The target, a histidine kinase/HSP90-like ATPase domain-containing protein from Nonomuraea: MSDQVLVELTFPGVAAWVPLARRWVADALVAAGHRDMDGARLVTSELVGNAVLHTASGRPGGLVMVRVSQVAEAVARIEVIDQGAKTSPHPRRSDDDECGGRGLWAVQQSSISWGTRNAPLRWNLVWAEVSTLELLSAGASP

The starting binder, an antibody Fv: VH: QVQLQESGPGLVKPSQTLSLTCSFSGFLSIGGGFSFGWIRQPSGKGLEWLAHIEFDGEKYYNPSLKSRLTISKDTSKNQVSLKITSVTAADTAVYFCARVRVEGTIFTSWGQGTLVTVSS VL: DIQMTQSTSSLSASVGDRVTITCRASQSISDYLNWYQQKPGKAVKLLIYWASTLHSGVPSRFSGSGSGTDYTLTISSLQQEDFATYFCQQYYSSLSTFGQGTKLEIK

Co-folded model of the target and the binder:
Amino acid sequence: MSDQVLVELTFPGVAAWVPLARRWVADALVAAGHRDMDGARLVTSELVGNAVLHTASGRPGGLVMVRVSQVAEAVARIEVIDQGAKTSPHPRRSDDDECGGRGLWAVQQSSISWGTRNAPLRWNLVWAEVSTLELLSAGASP
Amino acid sequence: QVQLQESGPGLVKPSQTLSLTCSFSGFLSIGGGFSFGWIRQPSGKGLEWLAHIEFDGEKYYNPSLKSRLTISKDTSKNQVSLKITSVTAADTAVYFCARVRVEGTIFTSWGQGTLVTVSS
Amino acid sequence: DIQMTQSTSSLSASVGDRVTITCRASQSISDYLNWYQQKPGKAVKLLIYWASTLHSGVPSRFSGSGSGTDYTLTISSLQQEDFATYFCQQYYSSLSTFGQGTKLEIK
């Protein structure tokens, strides 16, 4: 099936942009008729946060790109492109890596599917497809 | 929606420098991070990639033309430029700018092209 | 440089036909291959990227397949608006190259 790109955003790789990226992703999906943006918001926060914390995108002058696509009426794809480890393959500190790794676990739990592509020392792309199907309230339980 | 418009001189004399500008409109770019490229097509012939510039400013050139090409980006004006030095009749072509999908050289949106003729 | 070869320079077919256009790379390109459509007087249009992913707004009668060095573009039921020249392009290396093009003519 044909997918449709709804928005492409490029912004500085700083934490202050994570809430703005979430808003723009959600707004694009609402404008396209999607009804539950909670998965898309989570995925956007985790993937953009990982780009800021763990890649050259988070260094001074660094950039992140987010692409939002409609894959089906109630399925969205969130793609995050970062600048990778442009100058050094040296591992980040383990506590930073552990935060990023836990973010990808949350992405896996909140998405239909996800994956990566990269060009070594140039960029990484991480993508996730999420349901935007509206959930009805669950019955009360003691 | 992003729109692309090439601007060029139309006619250039041999040995001169060909200067091209691509203007894009829309507010999809914050921080000037879009990626763009230039492709040309001589009359009745195929497409030839010339150069592209990534969202982070990294530049790539066709190696057969590299010594003659300069690509640049002016993020404040939403413009990408290409210069080709020492032109000959072989540089006569339609010149296209295109938006590049940053994870590779995927030309997602193309301008209509501008014809440049190199003639004395 | 990675050379891209489209062995057929022109093809004739009728509306409703299934059409296959082929592209061969001089080395494996790991699905880093795009297909484009060029019509006279129109902007070039991206059809398929990453060998098989259909670009936004492209009709589902277009599909891409292949791997390694051999790739194909298929039009499952040819329409009048599909007469055009089709180009493949590799981007496995940072030094992107295009095939020579295949002109599709409708009988």
């Amino acid at each position: 099936m044909s997918d449709q790109v709804l928005v492409e955003l490029t912004f500085p790789g700083v934490a202050a942009w994570v809430p703005l990226a979430r808003r723009w992703v959600a707004d694009a999906l609402v404008a396209a008729g999607h009804r539950d943006m909670d998965g898309a918001r989570l995925v956007t926060s985790e993937l953009v946060g990982n780009a800021v914390l763990h890649t050259a995108s988070g260094r001074p002058g660094g950039l992140v790109m987010v692409r939002v696509s409609q894959v089906a009426e109630a399925v969205a794809r969130i793609e995050v492109i970062d600048q990778g480890a442009k100058t050094s393959p040296h591992p980040r500190r383990s506590d930073d890596d552990e935060c990023g790794g836990r973010g990808l676990w949350a992405v896996q739990q909140s998405s239909i599917s996800w994956g990566t592509r990269n060009a070594p020392l140039r960029w990484n792309l991480v993508w996730a497809e999420v349901s935007t199907l509206e959930l009805l309230s669950a019955g009360a339980s003691p | 929606q992003v729109q692309l418009q090439e601007s060029g001189p139309g006619l250039v004399k041999p040995s001169q420098t060909l200067s091209l500008t691509c203007s894009f409109s829309g507010f999809l770019s914050i921080g000037g991070g879009f990626s763009f490229g230039w492709i040309r097509q001589p009359s009745g012939k195929g497409l030839e990639w010339l150069a592209h510039i990534e969202f982070d400013g990294e530049k790539y050139y066709n190696p057969s033309l590299k010594s003659r090409l300069t690509i640049s980006k002016d993020t404040s004006k939403n413009q990408v430029s290409l210069k080709i030095t020492s032109v000959t009749a072989a540089d006569t072509a339609v010149y296209f700018c295109a938006r590049v999908r940053v994870e590779g050289t995927i030309f997602t949106s193309w301008g209509q092209g501008t014809l440049v003729t190199v003639s004395s | 440089d990675i050379q891209m070869t489209q062995s057929t320079s022109s093809l004739s077919a009728s509306v409703g036909d299934r059409v296959t256009i082929t592209c061969r790379a001089s080395q494996s390109i790991s699905d880093y291959l795009n297909w484009y459509q060029q019509k006279p007087g129109k902007a070039v249009k991206l059809l398929i990227y990453w060998a098989s992913t259909l670009h936004s707004g492209v009709p589902s009668r277009f599909s891409g397949s292949g791997s390694g060095t051999d790739y194909t573009l298929t039009i499952s039921s040819l329409q009048q608006e599909d007469f055009a020249t089709y180009f493949c392009q590799q981007y496995y290396s940072s030094l992107s190259t295009f095939g020579q093009g295949t002109k599709l003519e409708i009988k």

Our site lies mostly on the target's strands and loops. It mixes hydrophobic side chains, such as L9, M65 and W123, with charged ones, such as E8, R67, R117 and R122. I label antibody residues heavy or light, numbered sequentially along each chain; unlabelled residues are the target's. Every structure and change in binding here is a computed prediction, not an observation.

We begin with an antibody that has no reliable placement on the target, so its residues have no contacts to report. The first step pairs heavy L28->P with heavy G104->S. The variant is a poorer predicted binder than the start. It has no settled position either, so contacts cannot tell us why.

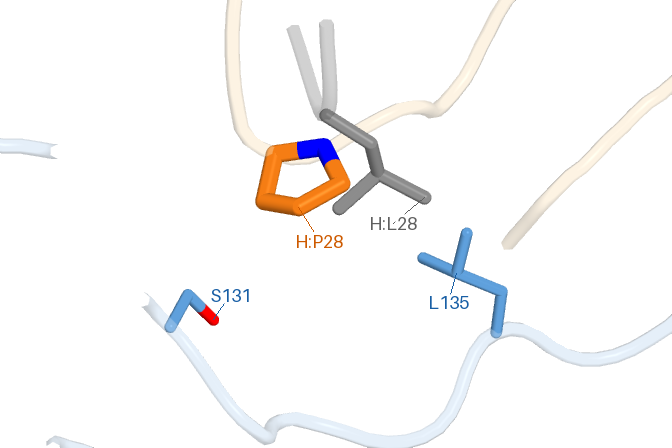
Heavy L28->P near target S131 and L135, with the old binder laid onto the new pose, the old side chain gray, the new one orange and target residues blue. Dashes in these pictures mark polar contacts in a single prediction; only those that persist from model to model count as bonds in the text.

Again from the start, we take heavy R101->Q and light W50->Y, removing a charge and shrinking an aromatic side chain. This scores below the starting design. The placement remains uncertain, leaving the result unexplained, and we keep neither mutation.

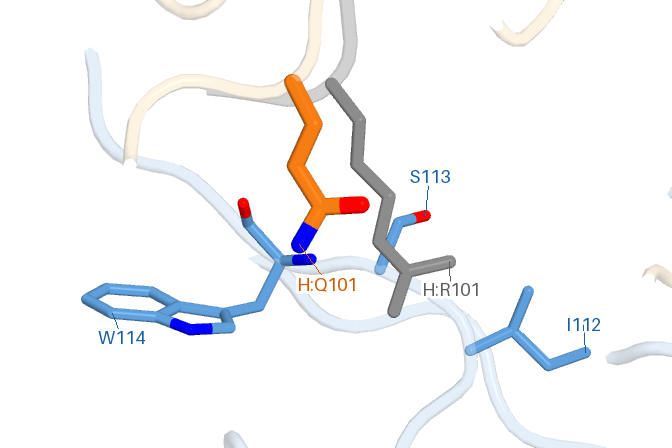
Heavy R101->Q near target I112, S113 and W114, with the old binder laid onto the new pose.

Next is heavy F55->M in CDR-H2, where the phenylalanine has no defined partners. The variant is predicted to bind better and becomes the best design so far. We now have a credible pose, with the methionine against T10, L63, M65 and W123. This largely nonpolar patch plausibly suits a hydrophobic side chain, though that alone does not explain a gain over phenylalanine.

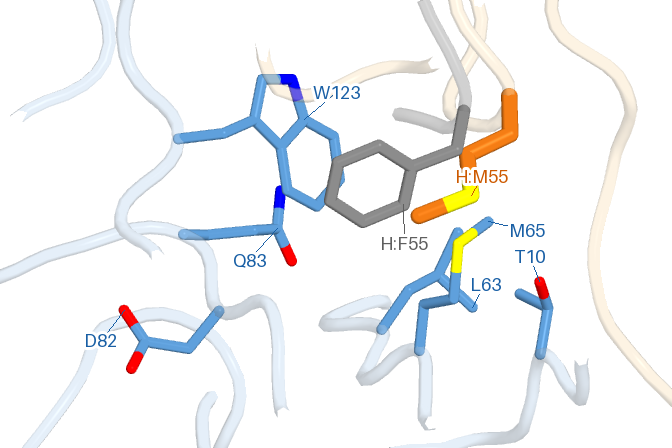
Heavy F55->M among target T10, L63, M65 and W123.

Now heavy M55->F puts the ring back at that patch, alongside light Y92->N, whose tyrosine grazes P120. The pair scores about level with the best design so far, which we retain. The phenylalanine reaches L63 and W123, and the asparagine still grazes P120. Either hydrophobic residue seems to fit at heavy 55, although the second mutation could mask a difference.

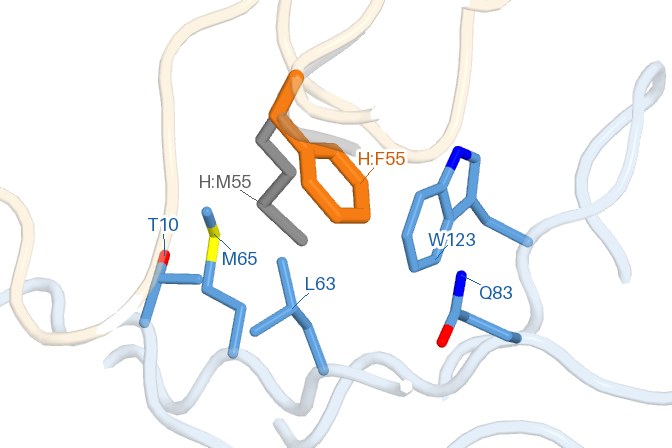
Heavy M55->F beside target T10, L63, M65 and W123.

Consider heavy E54->L. The glutamate forms a salt bridge with R122, and both hydrogen-bonds to W123 and rests against it. Predicted binding is essentially unchanged, and the glutamate stays. Leucine only brushes W123, but heavy E58 switches from packing against R122 to a salt bridge with it. A neighbouring acid may be covering for the lost one.

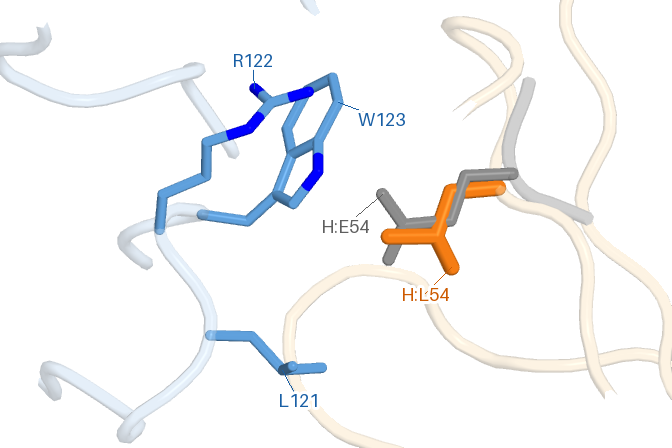
Heavy E54->L next to target L121, R122 and W123.

The next step combines heavy S29->A with light Y32->M. The serine skims T10, while the tyrosine lies against R117 and P120 and hydrogen-bonds to the N118 backbone. We get a poorer predicted binder and set it aside. Its pose is no longer dependable. Losing the tyrosine's ring and hydroxyl is a likely cause, but we cannot separate the two mutations.

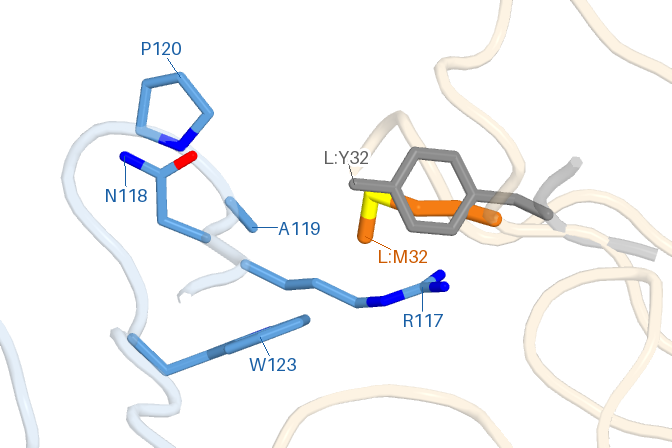
Light Y32->M with target R117, N118, A119 and P120.

Then come light S30->G and light Y91->S. Light S30 has no lasting contact with the target, and light Y91 leans on P120. This variant is predicted to bind far better, and both mutations join the best design so far. Neither new residue holds a contact itself. Instead, light D31 gains a salt bridge with R117, and light Y92 settles against P120. Perhaps a more flexible backbone and a smaller side chain let their neighbours move in; the credit belongs to the pair.

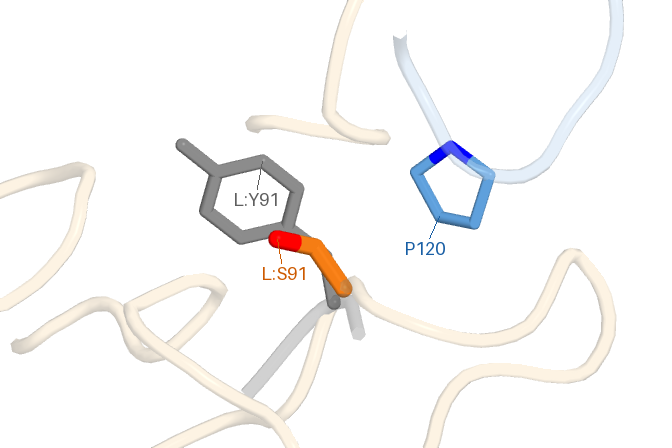
Light Y91->S beside target P120.

What about heavy G31->L with heavy E103->L? The glycine lightly touches T10 and L63. The glutamate forms a salt bridge with R67, but also sits near the like-charged E79. The result scores far below the best design so far and is dropped. No reliable pose remains. Leucine may crowd the glycine's space, the lost pairing with R67 may be costly, or both.

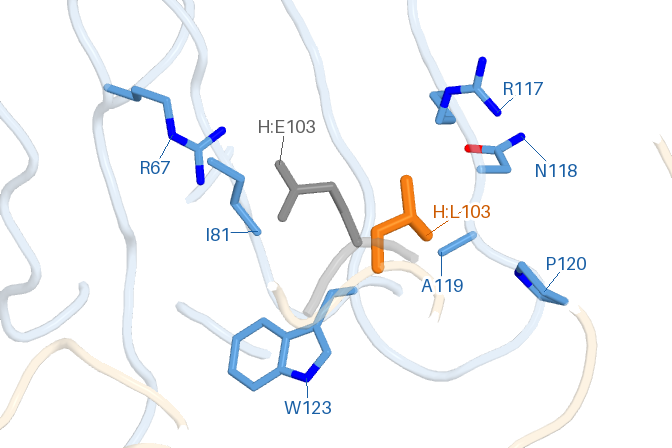
Heavy E103->L near target R67, I81 and W123, with the variant laid onto the earlier design's pose.

Heavy D56->E lengthens an acid that hydrogen-bonds to Q83, forms a salt bridge with R122 and lies against W123. It is predicted to bind worse, so we keep aspartate. Glutamate preserves the R122 and W123 contacts but loses the bond to Q83. Heavy E58 also stops packing against R122, as does light Y92 against P120. Reach, as well as charge, appears to matter here.

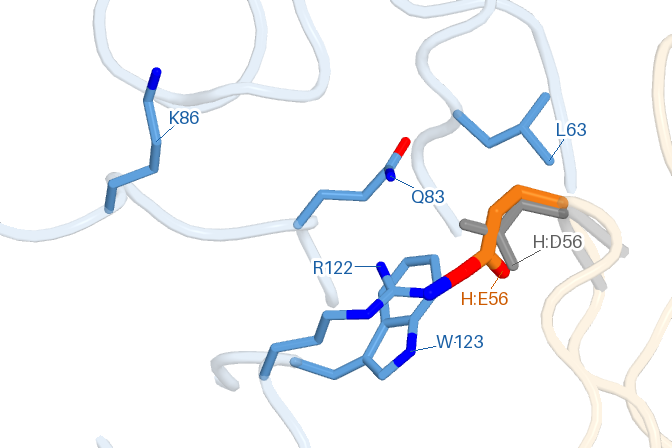
Heavy D56->E among target Q83, R122 and W123.

With light D31->S, we replace the aspartate that pairs with R117. This is a poorer predicted binder, and the aspartate stays. Serine finds no consistent partner on the target. Because the mutation comes alone, it is good evidence that the salt bridge contributes in the model.

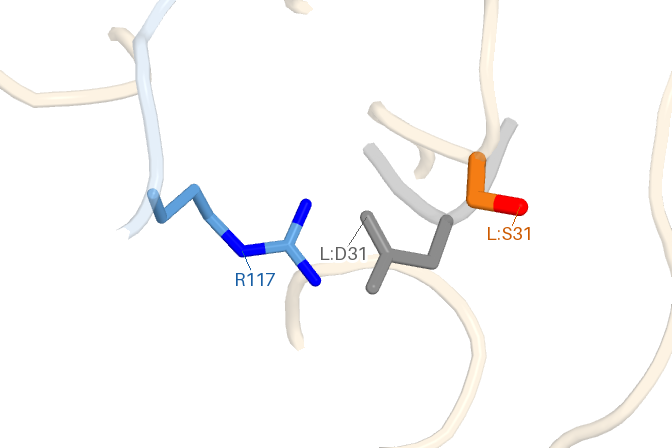
Light D31->S opposite target R117.

Now take heavy I30->L and light Y92->R. The isoleucine contacts W17 and shares a backbone hydrogen bond with T10; the tyrosine rests on P120. The variant is predicted to bind about equally well and is not carried forward. Leucine keeps the backbone bond and touches L9, W17 and W24, arginine still meets P120, and light Y32 gains packing against R117. Extra contacts, then, need not improve the prediction.

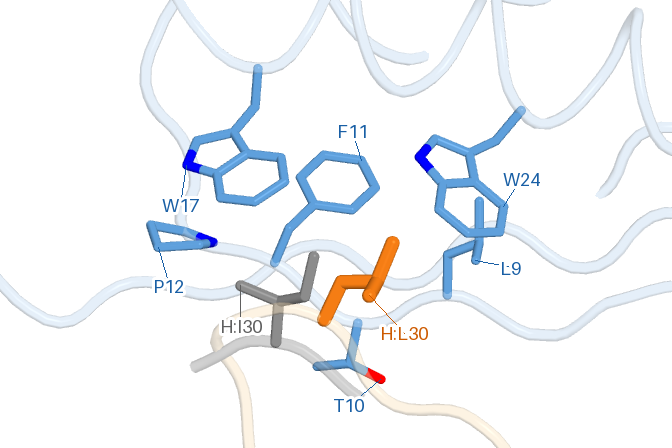
Heavy I30->L with target L9, T10, W17 and W24.

Another step brings heavy E58->D and light D31->W. The glutamate lies along R122, and the aspartate is R117's salt-bridge partner. This one is predicted to bind far worse, and we discard it. The antibody can no longer be placed with confidence. Since serine at light 31 already hurts, losing that charge probably contributes, while tryptophan's bulk or the shorter heavy-chain acid may add to the cost.

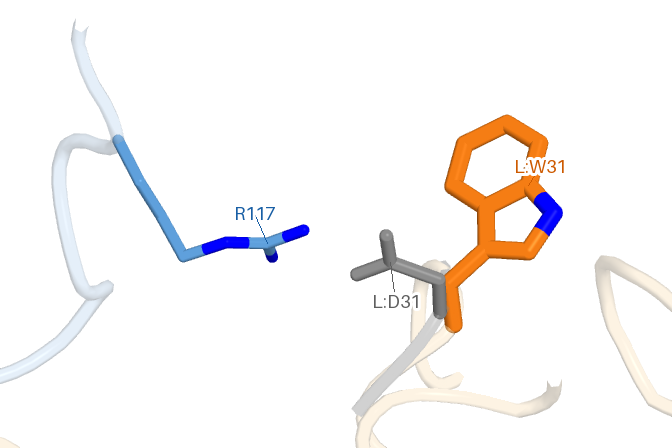
Light D31->W near target R117, with the variant laid onto the earlier design's pose.

Heavy F34->R changes a CDR-H1 residue that makes no persistent contact with the target. It scores about the same as the best design so far, which stands. Arginine finds no stable partner either, which may be why such a large chemical change matters so little.

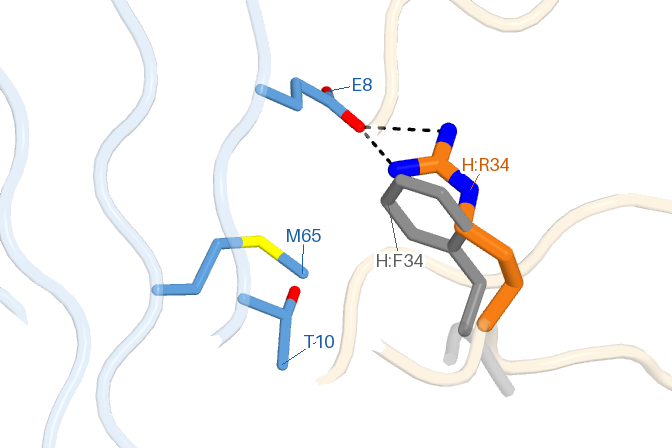
Heavy F34->R near target E8, T10 and M65.

We turn to heavy E54->I with light S94->V. The glutamate has its salt bridge to R122 and hydrogen bond to W123, while the serine just reaches L121. The pair scores below the best design so far and is left behind. Isoleucine packs against W123 and valine against L121, but R122 also loses its packing with heavy E58 and its hydrogen bond from heavy Y60. Unlike with leucine at heavy 54, no substitute salt bridge appears. That could explain the difference, though the valine may share responsibility.

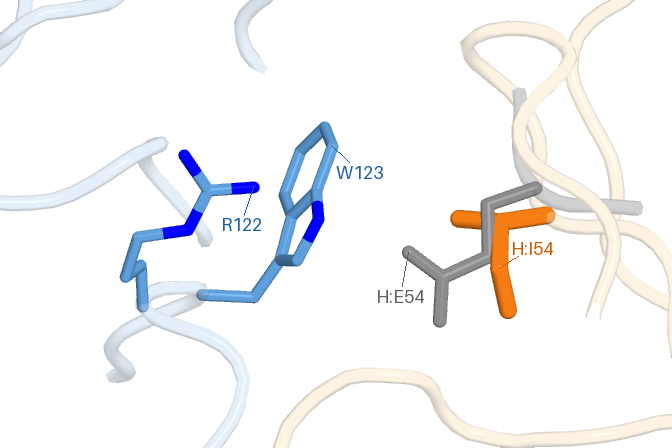
Heavy E54->I beside target R122 and W123.

Next, heavy L28->P comes with heavy F34->L. Heavy L28 sits against L9, and the phenylalanine has no regular partner. This is a better predicted binder, and we keep both mutations. Proline packs against L6 and forms a backbone hydrogen bond with E8, which the new leucine grazes. Heavy I30 gives up W17, gaining contact with V7 and its own backbone bond to E8. CDR-H1 seems to align more fully with this target strand. Recall that the same proline scores below the start when paired with heavy G104->S, so its value may depend on context, and neither mutation is tested alone.

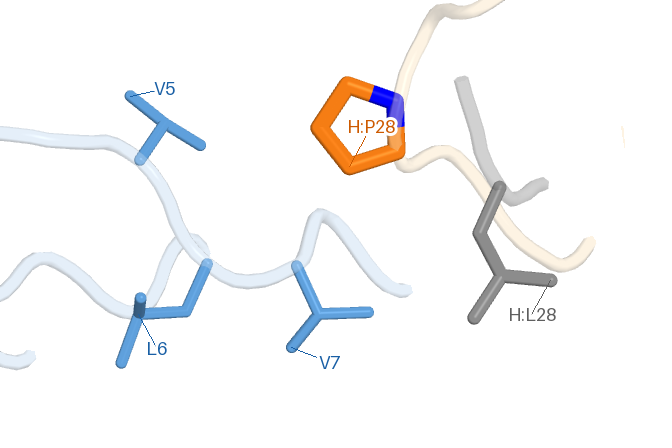
Heavy L28->P along target V5, L6 and V7, with the old binder laid onto the new pose.

That gives us the best design overall: VH: QVQLQESGPGLVKPSQTLSLTCSFSGFPSIGGGLSFGWIRQPSGKGLEWLAHIEMDGEKYYNPSLKSRLTISKDTSKNQVSLKITSVTAADTAVYFCARVRVEGTIFTSWGQGTLVTVSS VL: DIQMTQSTSSLSASVGDRVTITCRASQSIGDYLNWYQQKPGKAVKLLIYWASTLHSGVPSRFSGSGSGTDYTLTISSLQQEDFATYFCQQSYSSLSTFGQGTKLEIK

It carries heavy L28->P, F34->L and F55->M, together with light S30->G and light Y91->S. It is predicted to bind far better than the start, with moderate confidence in the modelled interface.

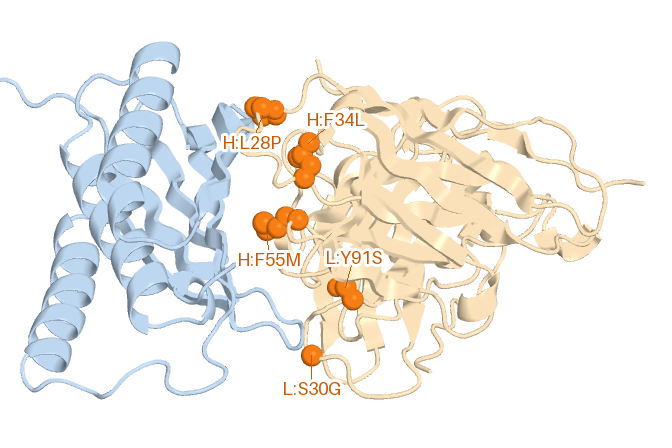
The whole final complex, with the target pale blue, the binder pale orange and side chains that differ from the start as orange spheres.

So what does this target want? The predictions favor acids facing its arginines: light D31 at R117, heavy E54 and heavy D56 at R122, and heavy E103 at R67. Single mutations make the clearest case for aspartate at light 31 and heavy 56. They also favor methionine at heavy 55, against M65 and W123, though phenylalanine may serve.

Around these, the favored design runs heavy P28 and heavy I30 along the target strand from L6 to T10, combining nonpolar packing with backbone hydrogen bonds. Light Y32 and light Y92 cover P120, with small residues at light 30 and light 91. Heavy R99 and heavy R101 pair with E8 and E79, and light W50 lies against R117 and L125, though no step isolates their contributions.

The predictions argue against removing the charge at light 31 or lengthening the acid at heavy 56. More tentatively, from paired mutations, they discourage bulk at heavy 31, losing light Y32 or heavy E103, and taking partners away from R122 without a replacement.